Interviewer: What surface does this minibinder cover on its target, a phage structural protein from Piscirickettsia?

Target: MAEFFTYSAEDVIVVVGGISVSGFADGSAIKIKRNTPTFKNKVGMKGDVTRVKSSDRTGLLTLTLKQSSNINQAFSALALADEASGDGVFPILVKSPNNFTIAAAEHAYIQEWPEIDFAEDESNIEWQIAIADLTLNISA

Starting binder: DSFFFRLKRLRKERGFAPLSEDNPNAIEDLEEVLRLYRSAPDVDSPEVQLAIRLLERVLEKFRRRQ

The predicted pose of the binder on its target:
């Protein structure tokens, strides 16, 4: 079971590819998870249970932005560059306002183009950022 | 319309082909995308300028491969 950590814009500072992210949707617009649980049970032949730490450092950063955010333009360019020539790999940093590092990675990329609701109403844009080397400093 | 909708509409008009070496129109498609970025109301912002510079580097790579 993957742990899923959720923040709103006033809780954290998010930097993607050197760009300070702004224009977040209201509420829980920032979500971070590891793709694999940190520990898994290993059941021995006599039924004893131990915890085995996973070596999988991949994760997902989900950022929900208002359509009006100019960050959508920057993320679109990263996705296009990655699509064209693989030049859309970037670092990420998520910090508390008191400068405590919550999450960091050197190798992340936009996983897919966001889906657009084509209804007449304005909708938020949800970006999914795949992370290869997530360091997550959250105590549960 | 948001910038994201305008970009997606532009790509739909040009057939949704990815910007890859197998796309015979990749340079023309990327030039159209750059025109969209350069016409943005907030073109002077650091975020849009960074996007333009990134896409210009990609365009240069494609032109050298042609």
């Amino acid at each position: 079971m993957a742990e899923f950590f959720t923040y709103s814009a006033e809780d954290v500072i998010v930097v993607v590819g050197g760009i300070s992210v702004s224009g977040f949707a209201d509420g829980s617009a920032i979500k971070i998870k590891r793709n694999t649980p940190t520990f898994k049970n290993k059941v021995g032949m006599k039924g004893d249970v131990t915890r085995v730490k996973s070596s999988d450092r991949t994760g997902l950063l989900t950022l929900t932005l208002k359509q009006s955010s100019n960050i959508n333009q920057a993320f679109s360019a990263l996705a296009l560059a990655d699509e064209a020539s693989g030049d859309g790999v970037f670092p990420i940093l998520v910090k508390s306002p008191n400068n405590f590092t919550i999450a960091a990675a050197e190798h992340a990329y936009i996983q897919e183009w966001p889906e657009i609701d084509f209804a007449e109403d304005e909708s938020n844009i949800e970006w999914q950022i795949a992370i290869a080397d997530l360091t997550l400093n959250i105590s549960a | 319309d948001s910038f994201f909708f305008r970009l997606k509409r532009l790509r739909k008009e040009r057939g949704f082909a990815p910007l890859s070496e197998d796309n015979p129109n990749a340079i023309e498609d990327l030039e159209e995308v750059l025109r969209l970025y350069r016409s943005a109301p907030d073109v002077d912002s650091p975020e849009v300028q960074l996007a333009i510079r990134l896409l210009e580097r990609v365009l240069e790579k494609f032109r050298r491969r042609q």

Designer: It covers a helix rich in alanine and leucine, nearby loops and a neighbouring hydrophobic patch. All structures and binding effects here are inferred by computation, not observed.

Interviewer: Round one changes the binder's L50, which touches target I19. What does L50F do?

Designer: It is predicted to improve binding and becomes the baseline, the design that further changes build on. F50 keeps target I19 and adds A74 and L78, so the larger ring probably fills hydrophobic space that leucine leaves open.

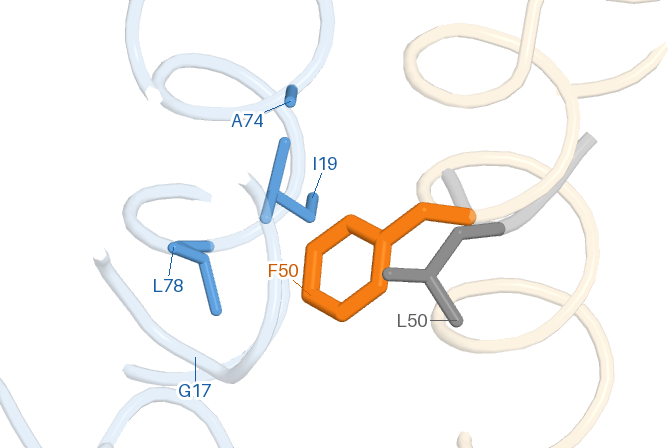
L50F near target I19, A74 and L78, with the old side chain gray, the new one orange and target residues blue. Throughout, dashed lines are the polar contacts of just the one model drawn; some don't hold up in repeat predictions, and the text doesn't count them.

Interviewer: Binder V58 rests against target A81. What about V58A?

Designer: It ranks lower and is set aside. Alanine only grazes target A81 and its neighbours, which suggests a loss of packing in this baseline.

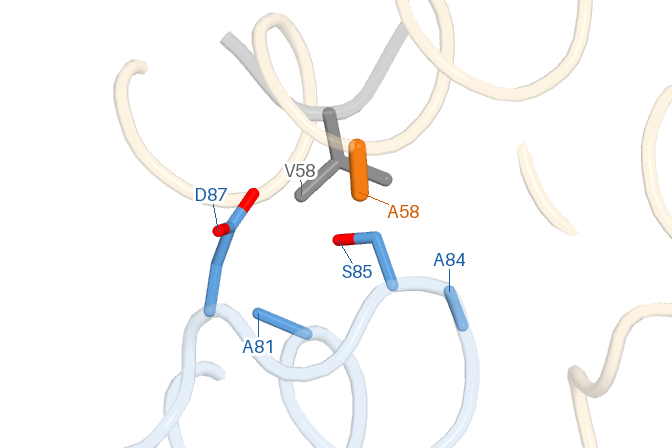
V58A near target A81, A84, S85 and D87.

Interviewer: Next is P18R/S45F/E47D/F62Y. Binder P18 touches target E83, S45 brushes N70, E47 meets N70 and I71, and F62 lies on A84.

Designer: The set is expected to reduce affinity and is dropped. R18 still touches target E83, F45 meets N70 and Y62 hydrogen-bonds to the A84 backbone, but the shorter D47 loses I71. No single change can be blamed.

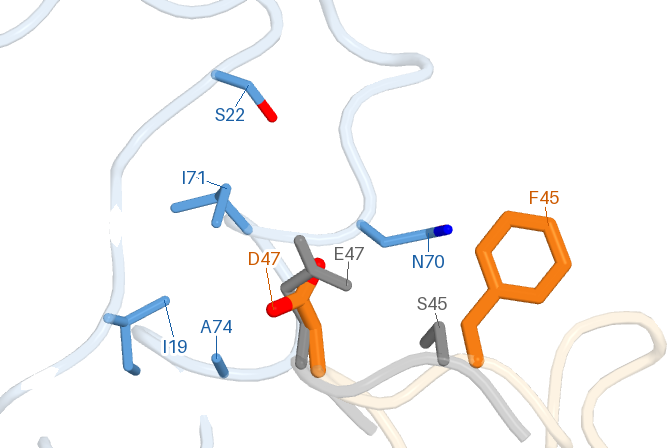
E47D and S45F near target I19, N70 and I71.

Interviewer: And F4Y/F5R/K8M/V58A? Binder F4 sits against target W113, P114, I116 and W127, F5 touches F118, K8 has no lasting partner, and V58 meets A81.

Designer: This combination is predicted to stabilize the complex and becomes the baseline. Y4 adds target I125 and a hydrogen bond to the P114 backbone. R5 lies along target Q67, I116 and F118 and bonds to the backbone of D117, F118 and E120, while M8 covers W113, I116 and F118. Since V58A ranks lower alone, the gain probably comes from these first-helix changes, which pair greasy packing with hydrogen bonds to exposed backbone.

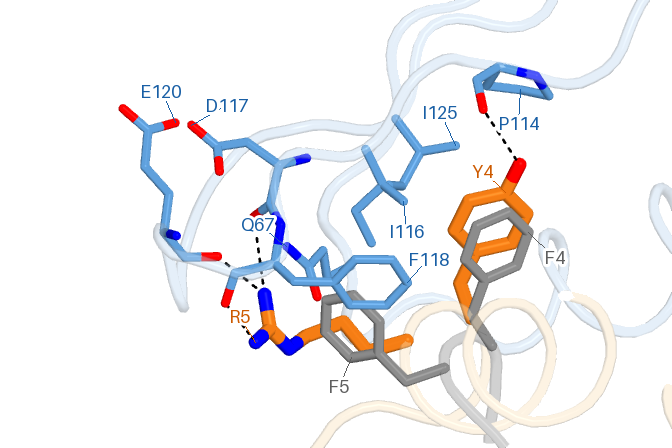
F4Y and F5R near target P114, I116, D117, F118 and E120.

Interviewer: Binder L54 contacts target A77 and L78, and F62 contacts A84. How does L54I/F62K fare?

Designer: It ranks higher, and both changes carry forward. I54 keeps the same partners, while K62 stays on target A84 and hydrogen-bonds to its backbone. Lysine may suit the exposed carbonyls at this helix end, though neither change is isolated.

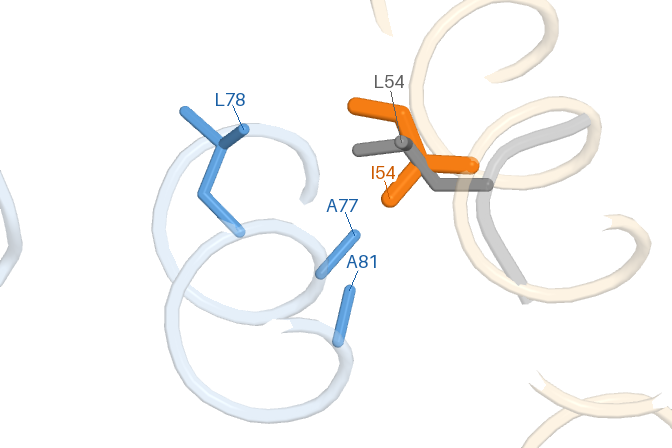
L54I near target A77, L78 and A81.

Interviewer: What about F3Y, where binder F3 leans on target Q73?

Designer: It is predicted to impair binding, so F3 stays. Tyrosine still meets target Q73, but binder Y37 loses its bond to the target A77 backbone and binder V48 leaves Q73. The added hydroxyl may unsettle its neighbours.

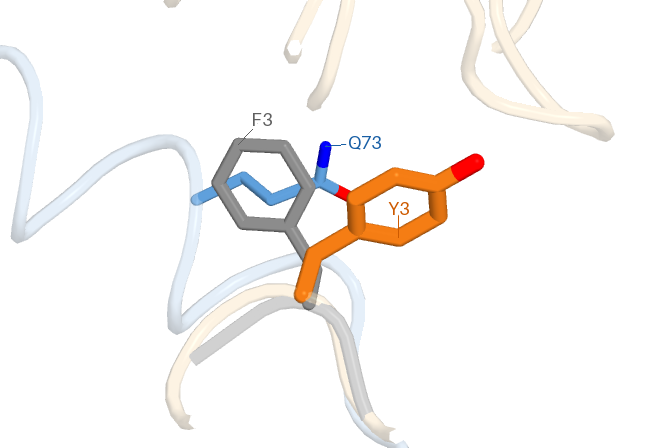
F3Y beside target Q73.

Interviewer: Now R5Q/D42N/F50M/A58V. Binder R5 grips the target loop around F118, D42 skims N70 and Q73, F50 covers I19, A74 and L78, and A58 touches A81.

Designer: It ranks about level, and the baseline stands. Q5 loses the backbone bonds, M50 keeps only target I19, and V58 remains on A81. N42 gains hydrogen bonds to target N70 and Q73, so gains and losses may cancel.

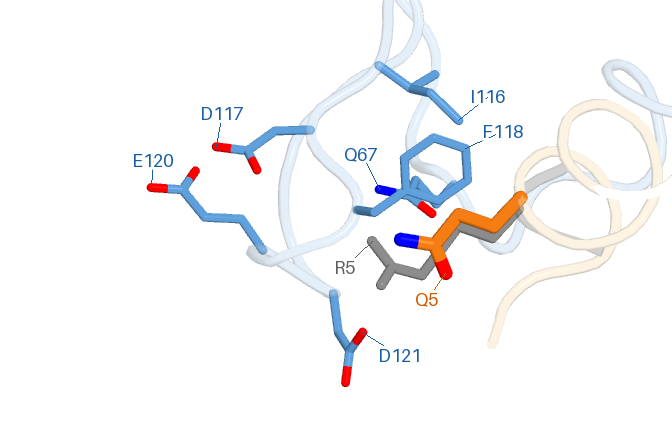
R5Q near target Q67, D117, F118 and E120.

Interviewer: And Y4L/D42N/L55Y/A58M? Binder Y4 occupies the patch around target W113, D42 skims N70 and Q73, L55 touches A77 and L80, and A58 meets A81.

Designer: This set is predicted to destabilize the complex and is discarded. N42 again bonds to target N70 and Q73, and Y55 and M58 keep their partners. L4 abandons the patch for target N72 and F118, a plausible but unisolated cause.

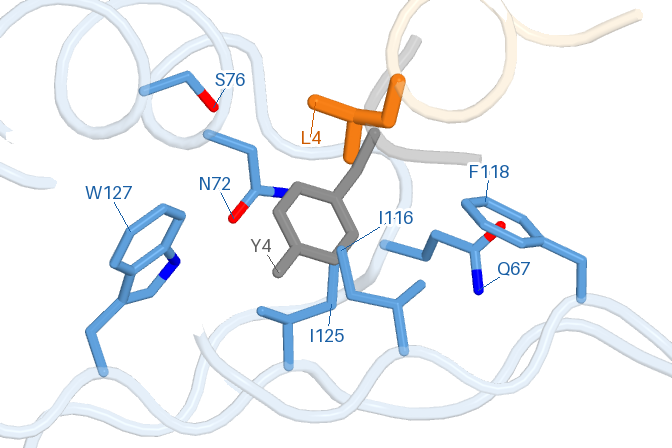
Y4L near target N72, I116, F118 and W127.

Interviewer: Then comes R5F/R11P/Y37F/F50L. Binder R5 holds the target's F118 loop, R11 touches W113, Y37 bonds to the Q73 and A77 backbone, and F50 covers I19, A74 and L78.

Designer: It ranks far lower and is dropped. No reliable arrangement emerges, so new contacts are unknown. Proline may disrupt the binder's first helix, and phenylalanine side chains cannot make those hydrogen bonds.

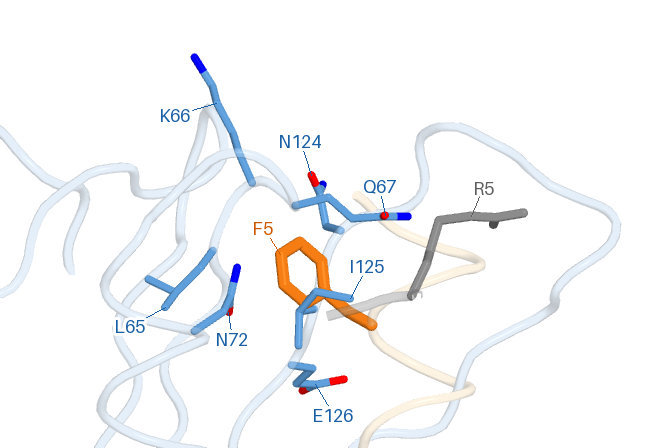
R5F, with the variant overlaid on the earlier design's pose, near target K66, Q67 and I125.

Interviewer: What of R11G/L19F/Y37F/K62F? Binder R11 touches target W113, L19 meets L80, E83 and A84, and Y37 and K62 bond to the target's backbone.

Designer: Affinity is expected to fall sharply, so none is kept. G11 has no stable contact, F19 loses target E83, and F62 only brushes A84. F37 spreads over target Q73, S76, A77 and L80 without its hydrogen bonds. Extra packing apparently cannot offset the combined losses.

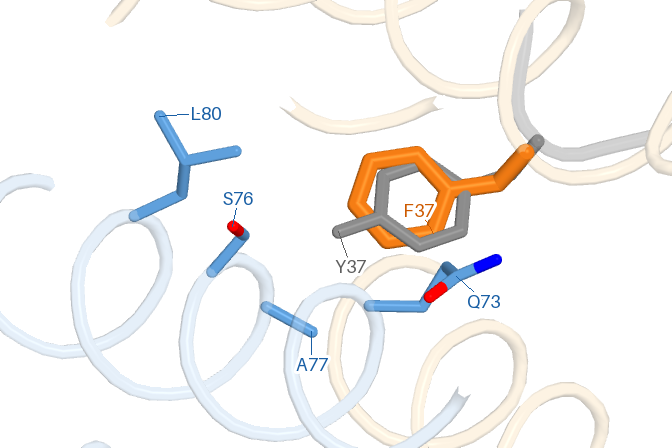
Y37F near target Q73, S76, A77 and L80.

Interviewer: Next, R11Q/P18K/L19N/S20N. Binder R11 touches target W113, P18 and S20 graze E83, and L19 lies on L80, E83 and A84.

Designer: It is predicted to impair binding severely and is set aside. Q11 keeps target W113 and N20 still grazes E83, but K18 and N19 find no lasting partners. Binder Y4 also loses target W113. Making a hydrophobic anchor polar may contribute.

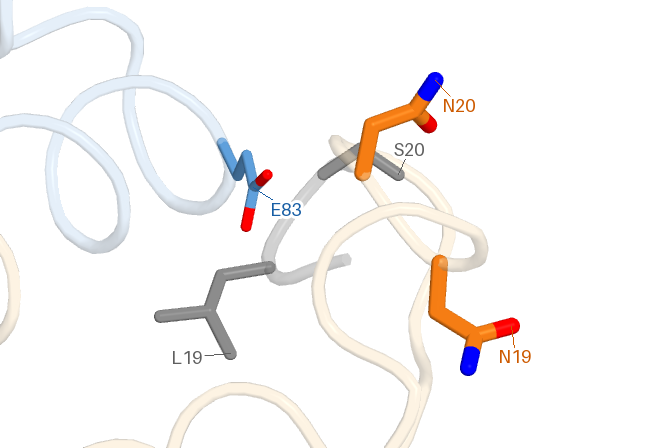
L19N and S20N, with the old binder overlaid on the new pose, near target E83.

Interviewer: And S2Q/L7N/L19R/Y37F? Binder S2 bonds to target Q67, L7 touches W113, L19 lies by L80, and Y37 bonds to the helix backbone.

Designer: It is predicted to destabilize the complex greatly, and the baseline stays. Its placement is too uncertain to read contacts. Replacing leucines with polar residues and removing the tyrosine hydroxyl could all matter.

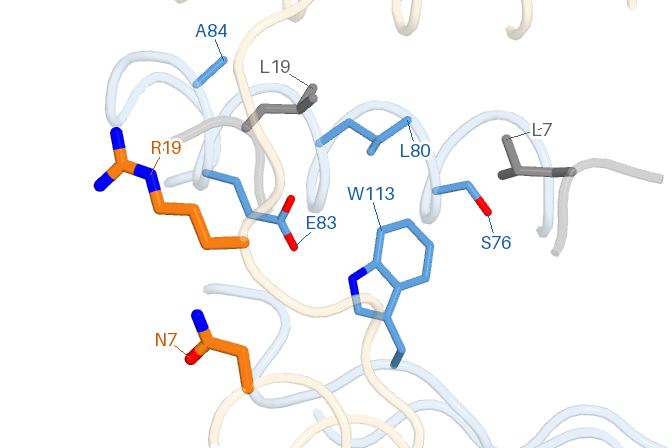
L19R and L7N, with the variant overlaid on the earlier design's pose, near target L80, E83 and W113.

Interviewer: Binder V33 and L55 both touch target L80, and L55 also meets A77. What does V33I/L55F do?

Designer: It ranks much lower and is dropped. Both residues still touch target L80, but F55 loses A77. Larger neighbours may crowd each other, though the contacts hardly explain so big a fall.

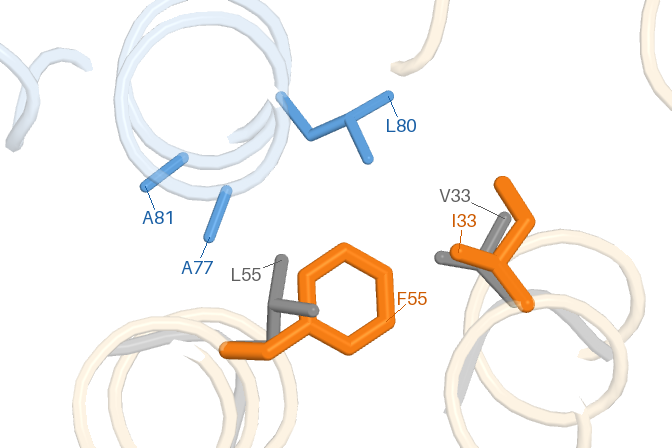
L55F and V33I near target A77, L80 and A81.

Interviewer: How about M8V, with binder M8 on target I116 and F118?

Designer: It is expected to reduce affinity, so methionine stays. Valine keeps both partners, leaving the contacts uninformative, but it generally suits a helix less well.

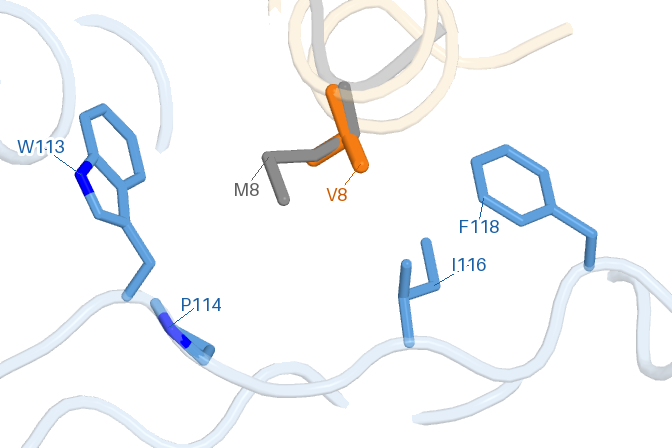
M8V near target W113, I116 and F118.

Interviewer: And L55I, where binder L55 spans target A77 and L80?

Designer: It is predicted to impair binding and is not kept. I55 retains only target A77, and binder V33 also loses target L80. Branching nearer the backbone probably fits this spot less well.

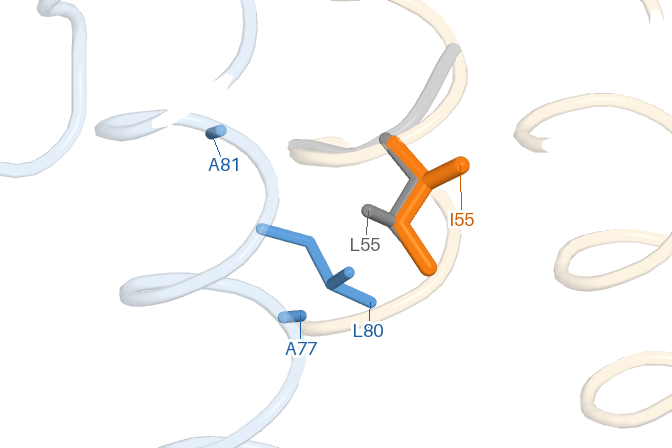
L55I near target A77, L80 and A81.

Interviewer: Binder E47 rests on target N70. What happens with E47Y?

Designer: It ranks lower, so glutamate remains. Tyrosine adds target I19 and I71, while binder V48 loses target Q73. The ring may nudge the binder's helix aside, though the contacts give no clear answer.

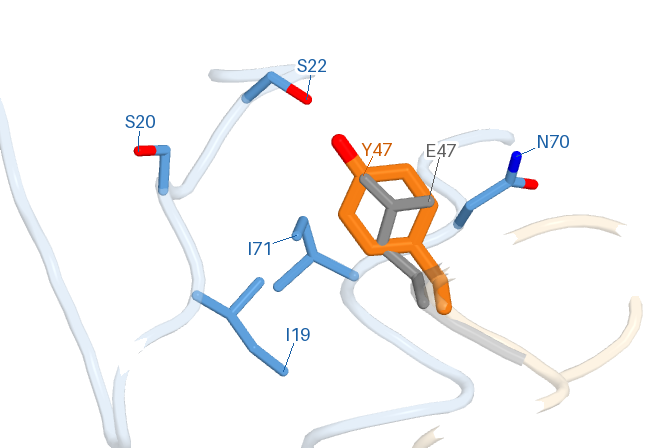
E47Y near target I19, N70 and I71.

Interviewer: What about K61Y? Binder K61 touches target S85 and forms a salt bridge with D87.

Designer: Predicted binding is essentially unchanged, and the baseline stands. Y61 keeps target S85 but loses D87, suggesting that this salt bridge is dispensable.

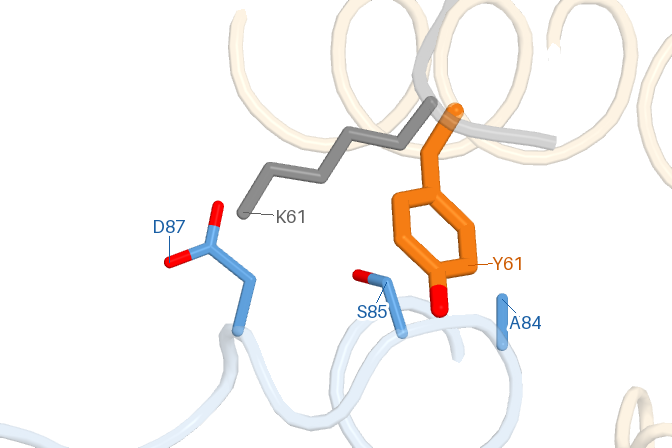
K61Y near target A84, S85 and D87.

Interviewer: Which design is best overall?

Designer: The round-five baseline, carrying F4Y/F5R/K8M/L50F/L54I/V58A/F62K. It ranks far higher than the start, and its interface is predicted with confidence.

Final binder: DSFYRRLMRLRKERGFAPLSEDNPNAIEDLEEVLRLYRSAPDVDSPEVQFAIRILERALEKKRRRQ

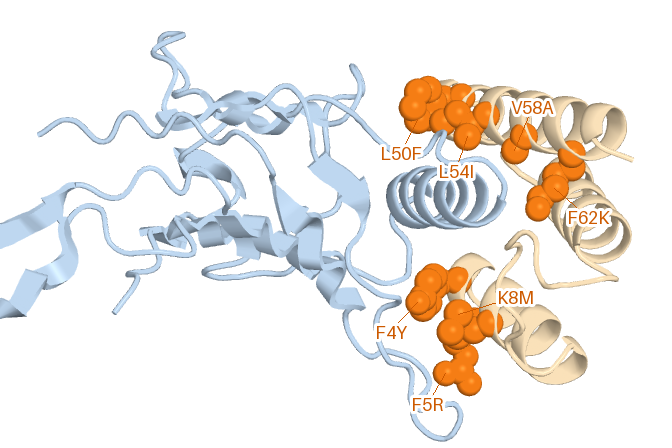
The whole final complex, with the target pale blue, the binder pale orange and side chains that differ from the start as orange spheres.

Interviewer: So what does this target want from a binder?

Designer: The predictions favor hydrophobic packing edged with hydrogen bonds to the target's backbone. Single changes support phenylalanine at binder position 50 against target I19, A74 and L78, leucine at 55 across A77 and L80, methionine at 8 on I116 and F118, and phenylalanine at 3 and glutamate at 47 rather than tyrosine.

Grouped changes give less certain support to binder Y4 in the target's W113 patch, R5 along its F118 loop, and L19, Y37, I54 and K62 along its helix. The predictions disfavor sets that make binder position 19 polar, remove the hydroxyl at 37, put proline in the first helix or enlarge 33 and 55 together.